The starting design is an 86-residue minibinder that lays its second and third helices against an acidic face of its target, a flavodoxin domain-containing protein from Psychrosphaera.

Target sequence: MIYIYVGTETGTAEYVADELIDVLNEHDLAHQLVENDELPDVNNGDIWLFCTSTHGAGEVPNNLKPIYNMLLSKDSLEGLKHLVIGLGDSSYDTFCHAAKAIHTTLINKGSASVSEPILADAMSDELPEDLIIPQFNALISDLS

Starting binder sequence: RPVKFTEEDVEELLEALDREGGTPKARRRLEKIVARANKKAEKISPGDLAEQVERRLRWMFDNGMLSEEQVEALERIFLEKIEAAQ

Predicted complex (target, then binder):
Amino acid sequence: MIYIYVGTETGTAEYVADELIDVLNEHDLAHQLVENDELPDVNNGDIWLFCTSTHGAGEVPNNLKPIYNMLLSKDSLEGLKHLVIGLGDSSYDTFCHAAKAIHTTLINKGSASVSEPILADAMSDELPEDLIIPQFNALISDLS
Amino acid sequence: RPVKFTEEDVEELLEALDREGGTPKARRRLEKIVARANKKAEKISPGDLAEQVERRLRWMFDNGMLSEEQVEALERIFLEKIEAAQ
């Protein structure tokens, strides 16, 4: 099961997550968009997929802060796999800090990352989905 | 008959976007919304299709890619086409 968490500020992370869900559906990969402040029990083969922007001074967006605090309080996430997708703006010192913080926390708790975080820069002339989706497609065999 | 957005429909949508100074990013995203709608039209109900298009246009507005007037005009064109196909 792929559990999807979205940290959003201005709807860009939601748009990207909707594109990710289209890819997962095209490959018949079971997934659930988690819209409450709950973490599922860790089962072998489960993947936690985070798609988040960075809020304010490098913080996790407000809607994702409860989940991030739960991650910080976990003793162990061994057996979990994860993938982090980050949206940021390279004109700020805090570029993608929320995504990096989540990834670092998950690694420190024993979770295995599917890949390095996939990052998109708002300063790019490209749409974020055009930067992210090709890299996500390349990882599909690692999400089954 | 499933909904089908033609080249003329795309031209109408882009004209509505450009009336208030559409950007290259907004144009590209709008074209992607049309392509997705054509792909999904045979798989989901017209009501679900309309809801998905409206959600994506609202996210474009929230992200600063569309003005309120642009959202309203684009929604009208999409919804009229979806209703006409029923």
């Amino acid at each position: 099961m792929i559990y999807i968490y979205v940290g959003t500020e201005t709807g860009t992370a939601e748009y990207v997550a909707d594109e990710l869900i289209d890819v997962l559906n095209e490959h018949d990969l079971a997934h659930q968009l988690v819209e409450n402040d709950e973490l599922p029990d860790v089962n072998n083969g489960d993947i936690w997929l985070f798609c988040t922007s960075t809020h304010g001074a490098g913080e996790v967006p407000n809607n994702l802060k409860p989940i991030y605090n739960m991650l910080l309080s976990k003793d162990s996430l061994e057996g979990l796999k994860h993938l982090v997708i980050g949206l940021g703006d390279s004109s700020y010192d805090t570029f993608c800090h929320a995504a990096k913080a989540i990834h670092t926390t998950l690694i420190n708790k024993g979770s295995a990352s599917v890949s390095e975080p996939i990052l998109a820069d708002a300063m790019s002339d490209e749409l974020p989905e055009d930067l992210i989706i090709p890299q996500f497609n390349a990882l599909i065999s690692d999400l089954s | 008959r499933p909904v089908k957005f033609t080249e003329e429909d795309v031209e109408e949508l882009l004209e509505a976007l450009d009336r208030e100074g559409g950007t290259p990013k907004a144009r590209r995203r709008l074209e992607k919304i049309v392509a997705r709608a054509n792909k999904k039209a045979e798989k989901i109900s017209p009501g679900d299709l309309a809801e998905q298009v409206e959600r994506r246009l609202r996210w474009m507005f929230d992200n600063g890619m569309l003005s309120e007037e642009q959202v309203e005009a684009l929604e009208r064109i999409f919804l009229e086409k979806i209703e006409a196909a029923q």

Lysines and arginines along the binder's second helix reach from the target's S124–L127 loop and neighbouring E129 and D130 to the target helix bearing Y15, D18, D22 and E26. The third helix meets that same target helix through R55, R56, W59 and N63. All structures here are modelled, and every binding outcome is a prediction drawn from them, not a measurement. Each mutant is made from and compared with the current lead, initially the starting design.

The first mutant, R29W + K39H, alters the second helix, where R29 rests against target Y15 and L127 and pairs with E129, and K39 pairs with target E26. This binder is predicted to bind far more loosely. No reliable pose emerges, so lost charge pairing is only a plausible cause, and neither change can be singled out.

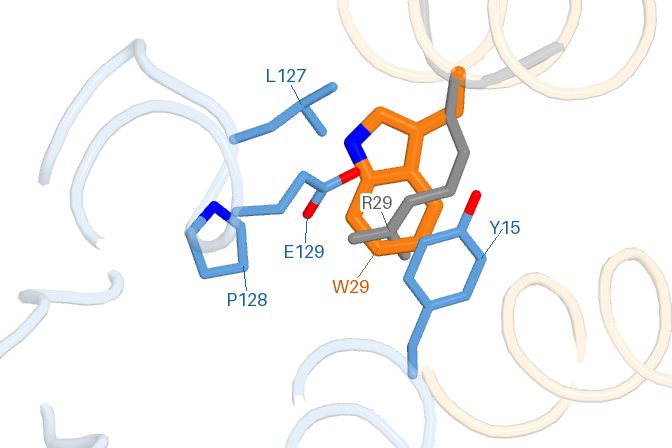
R29W overlaid on the lead's pose near target Y15, L127, P128 and E129, with the old side chain gray, the new one orange and target residues blue. Each close-up shows one of several predicted models, with close polar atoms joined by dashes; the text goes by what most predictions agree on, which may be fewer bonds.

R36D + K40R replaces second-helix residues that form salt bridges, R36 with target D18 and D22, and K40 with D22. Under these changes, computed affinity moves sharply downward. The binder's placement is uncertain; an aspartate facing target carboxylates may be repelled, although K40R could also contribute.

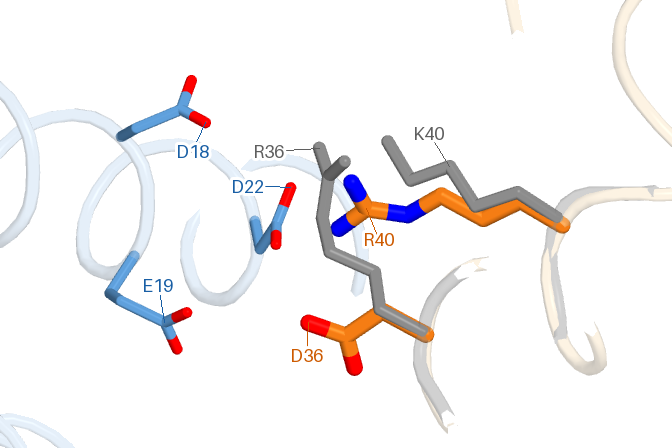
R36D + K40R overlaid on the lead's pose, with target D18, E19 and D22.

I33M changes a second-helix residue that only grazes target Y15. It is a large predicted loss for binding. The model yields no dependable complex, and so slight a contact does not explain the result.

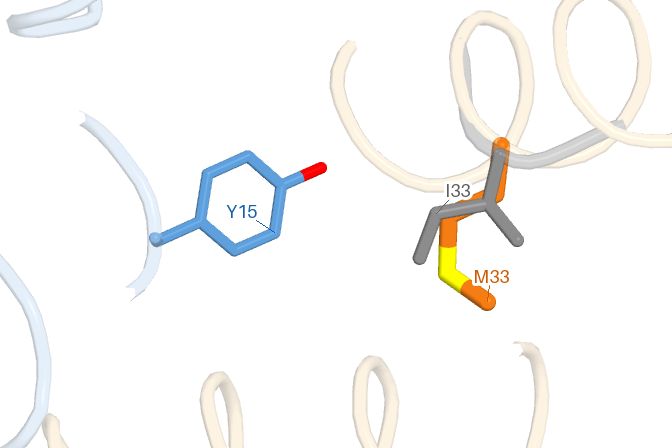
I33M overlaid on the lead's pose beside target Y15.

K32V replaces the neighbouring lysine, which lies against target L127 and forms a salt bridge with D130. The mutant is expected to hold the target much more loosely. Its pose is unresolved, but a short, neutral valine presumably cannot replace the link to D130.

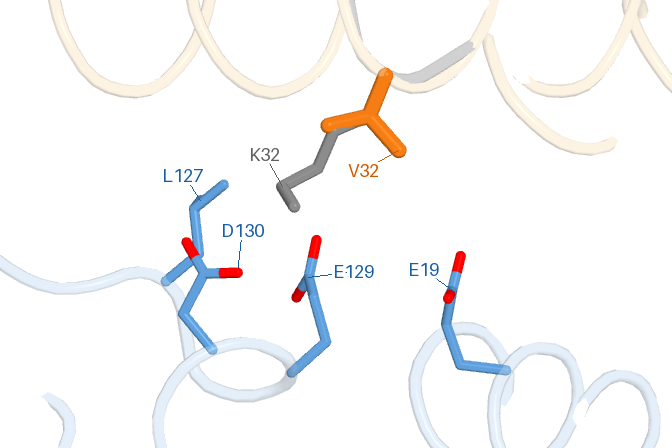
K32V overlaid on the lead's pose, with target E19, L127, E129 and D130.

R36L + R55F exchanges arginines for hydrophobic residues: R36 pairs with target D18 and D22, and R55, on the third helix, with D18. Predicted affinity falls steeply, and no convincing pose remains. Surrounding D18 with nonpolar groups may leave its charge poorly compensated, though the two changes are not separated.

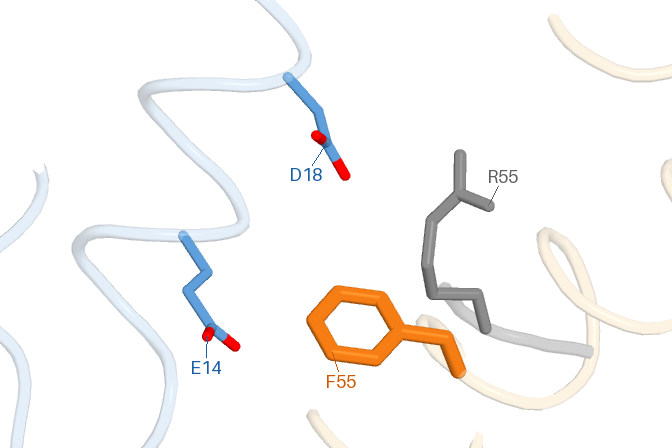
R55F beside target E14 and D18.

R56Y alters a third-helix arginine that lies against target Y15, hydrogen-bonds to it, and forms salt bridges with D18, E19 and D22. The change is a loss for modelled binding. Tyrosine retains only the packing against Y15. Nearby contacts shift, with binder R36 gaining a bridge to target E19 and binder K40 losing its bridge to D22. A neutral ring probably cannot serve this acidic cluster as arginine does.

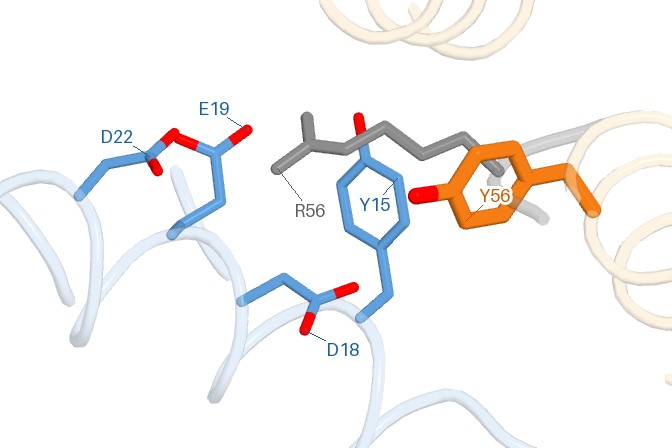
R56Y among target Y15, D18, E19 and D22.

K32R + N63D changes the lysine touching target L127 and D130, along with a third-helix asparagine that hydrogen-bonds to target T12. The mutant is predicted to bind far more tightly and becomes the current lead. R32 bridges target E19 and D130 and rests against E129, while D63 keeps the T12 bond and adds a backbone-to-backbone hydrogen bond with target T10. Binder R28 gains contacts with L127 and D130, although binder W59 loses its hydrogen bond to E14. Arginine's broad charged group may suit the gap between the acids, but the credit belongs to the pair.

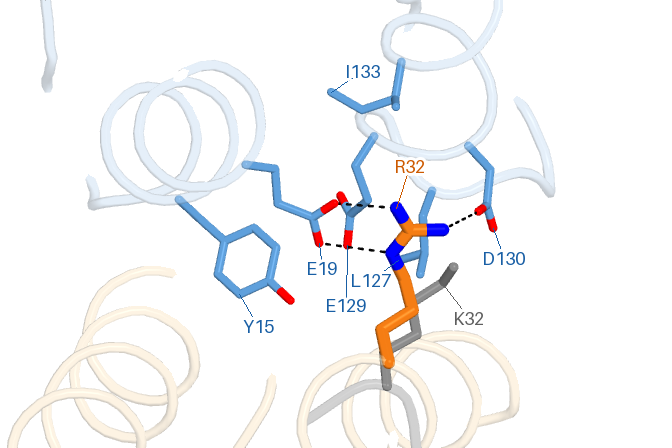
K32R with target Y15, E19, L127, E129, D130 and I133.

On this lead, W59A + M65L replaces a third-helix tryptophan lying across target E14, Y15 and D18, and a loop methionine that brushes target L127. Computed affinity drops substantially. A59 contacts target G11 and Y15, L65 makes no lasting contact, and binder R32 loses its bridge to E19. Removal of the broad indole surface is the likelier cause, though it is not isolated.

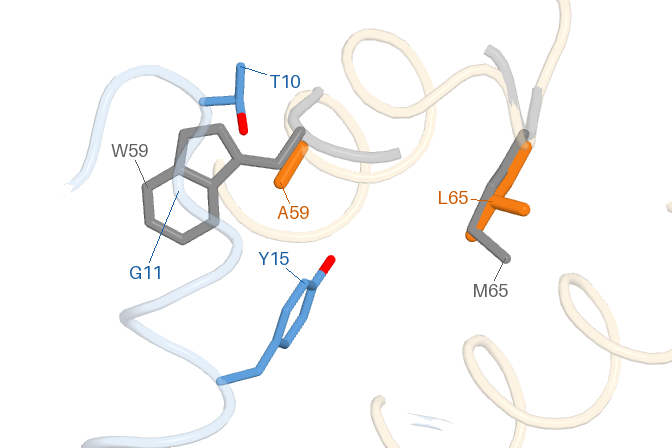
W59A + M65L near target T10, G11 and Y15, with the lead overlaid on the mutant's pose.

R29M + W59N changes the same tryptophan and the arginine that meets target Y15, L127 and E129. The combination is a heavy predicted loss for binding. No trustworthy pose is found; losing the charge, the aromatic surface or both could be responsible.

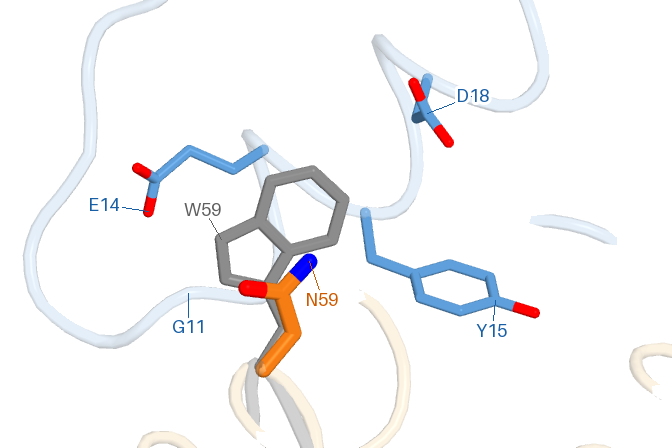
W59N overlaid on the lead's pose, with target G11, E14, Y15 and D18.

K25Y + R32I acts on the second helix. K25 hydrogen-bonds to the backbone of target A122 and S124 and lies along D125 and L127, while R32 spans target E19 and D130. The binder is expected to bind much more weakly and cannot be placed reliably. Isoleucine, like valine earlier, offers those acids no charge, though the tyrosine may also matter.

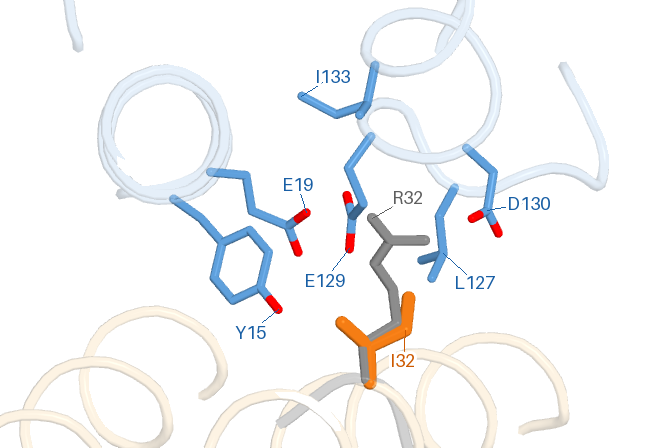
R32I overlaid on the lead's pose, with target residues including E19, E129 and D130.

R36A trims the second-helix arginine paired with target D18 and D22 to a methyl group. Under this change, predicted affinity moves upward, and the mutant becomes the current lead, retaining R32 and D63. Alanine scarcely reaches D22, but binder I33, K39 and K40 now pack against target Y15, E26 and D22, respectively. Binder K25 loses its bond to A122, and R56 its bridge to E19. A small residue may let the helix settle more snugly, while other basic residues still serve D18 and D22.

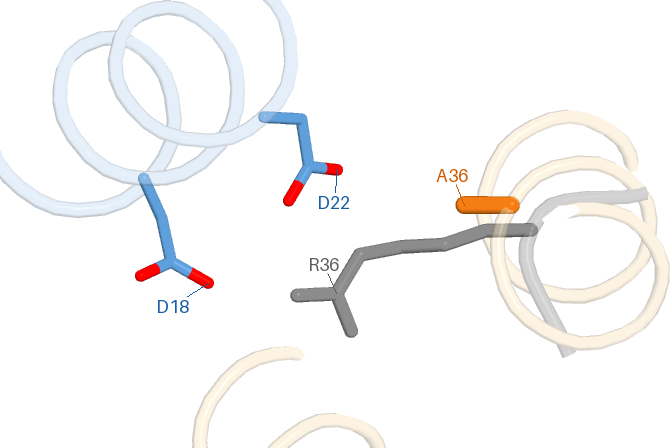
R36A beside target D18 and D22.

R29Y + D62Q replaces the arginine contacting target Y15, L127 and E129, plus a third-helix aspartate that skims target T10. This is a major loss for computed binding, with no well-defined pose. Tyrosine cannot reproduce the E129 salt bridge, which may explain it, although D62Q is not tested alone.

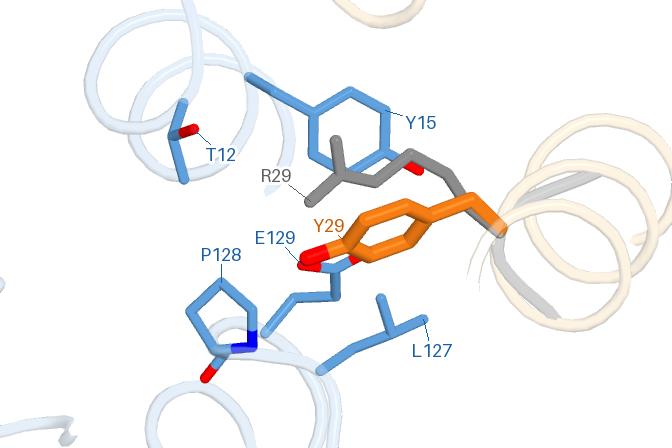
R29Y overlaid on the lead's pose, with target T12, Y15, L127, P128 and E129.

K39R changes the lysine that lies against target E26 and pairs with it. The mutant is predicted to bind about as tightly as the current lead, which is kept. R39 makes no persistent target contact, suggesting that the E26 bridge contributes little.

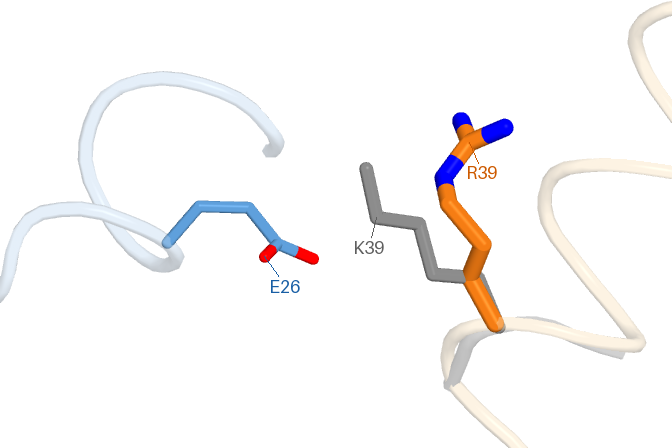
K39R beside target E26.

D63L replaces the aspartate hydrogen-bonded to target T12 and, through its backbone, to T10. Modelled affinity moves far downward. Leucine makes neither bond and only brushes T12, and packing by binder I33, K39 and R56 is also reduced. A small polar residue probably helps anchor this end of the third helix.

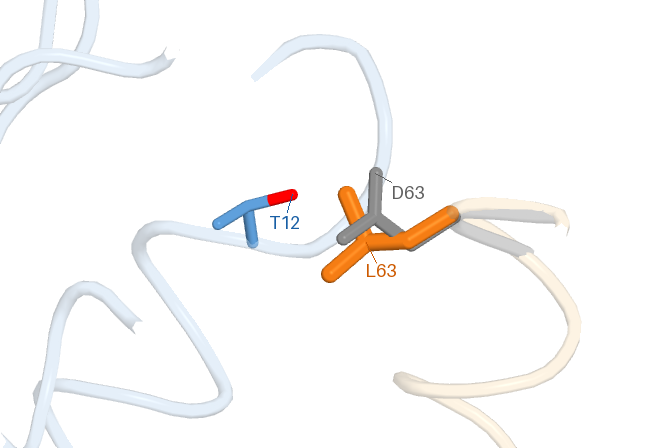
D63L beside target T12, with the lead overlaid on the mutant's pose.

K25E reverses the charge of the lysine that bonds to the backbone of target S124 and rests along D125 and L127. It is a large predicted loss for binding. The pose is uncertain, but glutamate cannot donate that hydrogen bond and is probably repelled by the acidic loop.

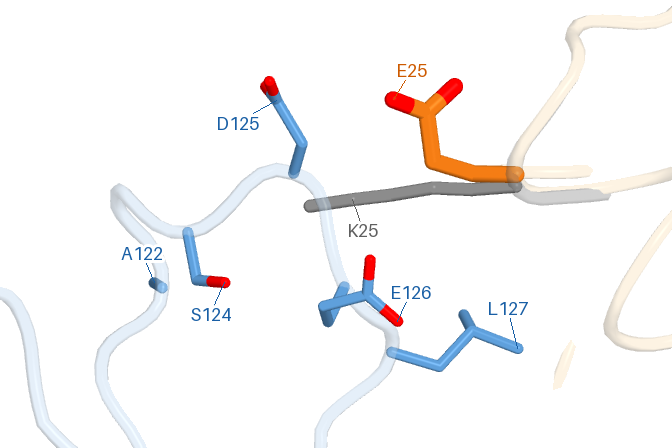
K25E overlaid on the lead's pose, with target A122, S124, D125, E126 and L127.

R28Y + R55N changes an arginine on each contacting helix: R28 touches target L127 and pairs with D130, while R55 packs and pairs with target D18. The binder is expected to bind far more loosely, and no credible complex forms. Either lost charge pair could account for this.

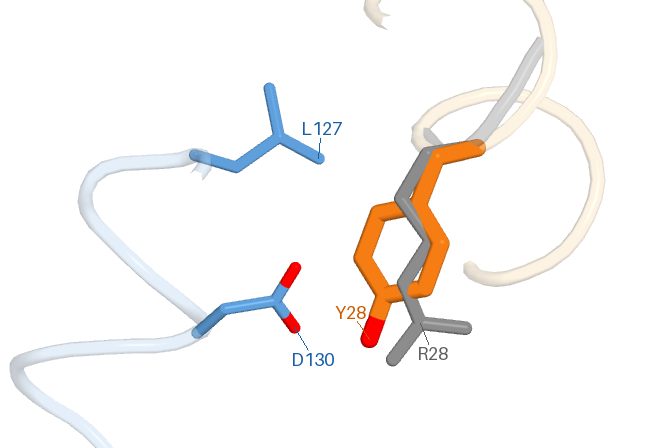
R28Y overlaid on the lead's pose, with target L127 and D130.

R29Q + K39R alters the arginine at target Y15, L127 and E129 and the lysine at target E26. Predicted affinity declines steeply, leaving no dependable pose. Because K39R alone makes little difference, R29Q is the likely cause, suggesting that polarity without arginine's charge and reach is insufficient.

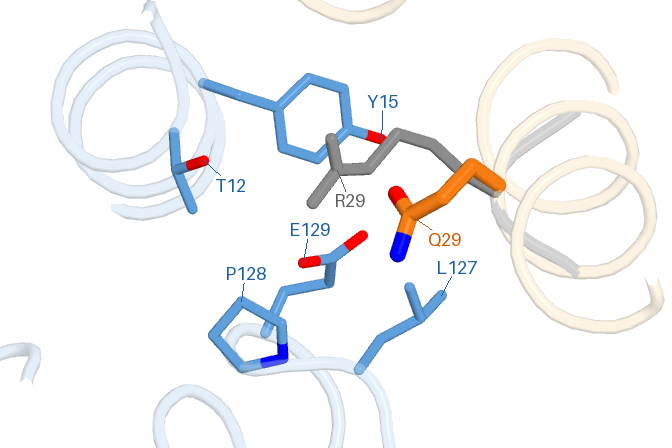
R29Q overlaid on the lead's pose, with target T12, Y15, L127, P128 and E129.

The best design overall carries K32R + R36A + N63D. Its interface is modelled with confidence, and it is predicted to bind far better than the starting design.

Final binder sequence: RPVKFTEEDVEELLEALDREGGTPKARRRLERIVAAANKKAEKISPGDLAEQVERRLRWMFDDGMLSEEQVEALERIFLEKIEAAQ

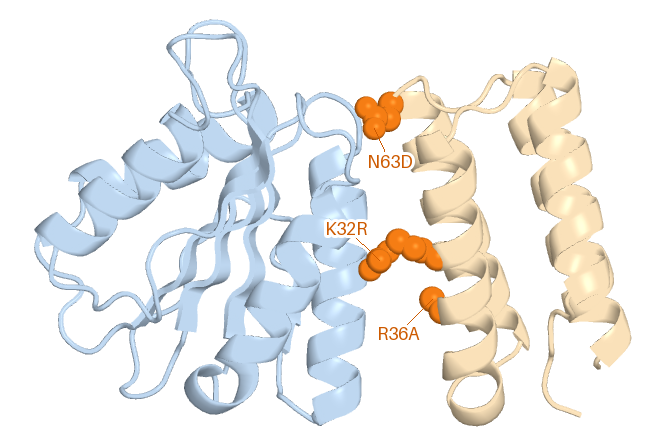
The whole final complex, with the target pale blue, the binder pale orange and side chains that differ from the start as orange spheres.

The predictions favor long, basic side chains placed precisely against this acidic target. On the binder's second helix, these are lysine at 25 for the target's S124–L127 loop, arginine at 29 for Y15, L127 and E129, and arginine at 32 between E19 and D130. On the third, they favor arginine at 56 for target Y15, D18 and D22, and a small hydrogen-bonding residue such as aspartate at 63 for T10 and T12. Binder R28, R55 and the broad aromatic W59 also appear worth keeping, though that evidence comes from paired changes, and isoleucine is preferred to methionine at 33.

Not every salt bridge helps: alanine is favored over arginine at binder position 36, and the contact at 39 seems dispensable. The models argue against acidic residues facing the target's carboxylates, neutral replacements for the central basic residues, a small side chain at 59, and a hydrophobic one at 63.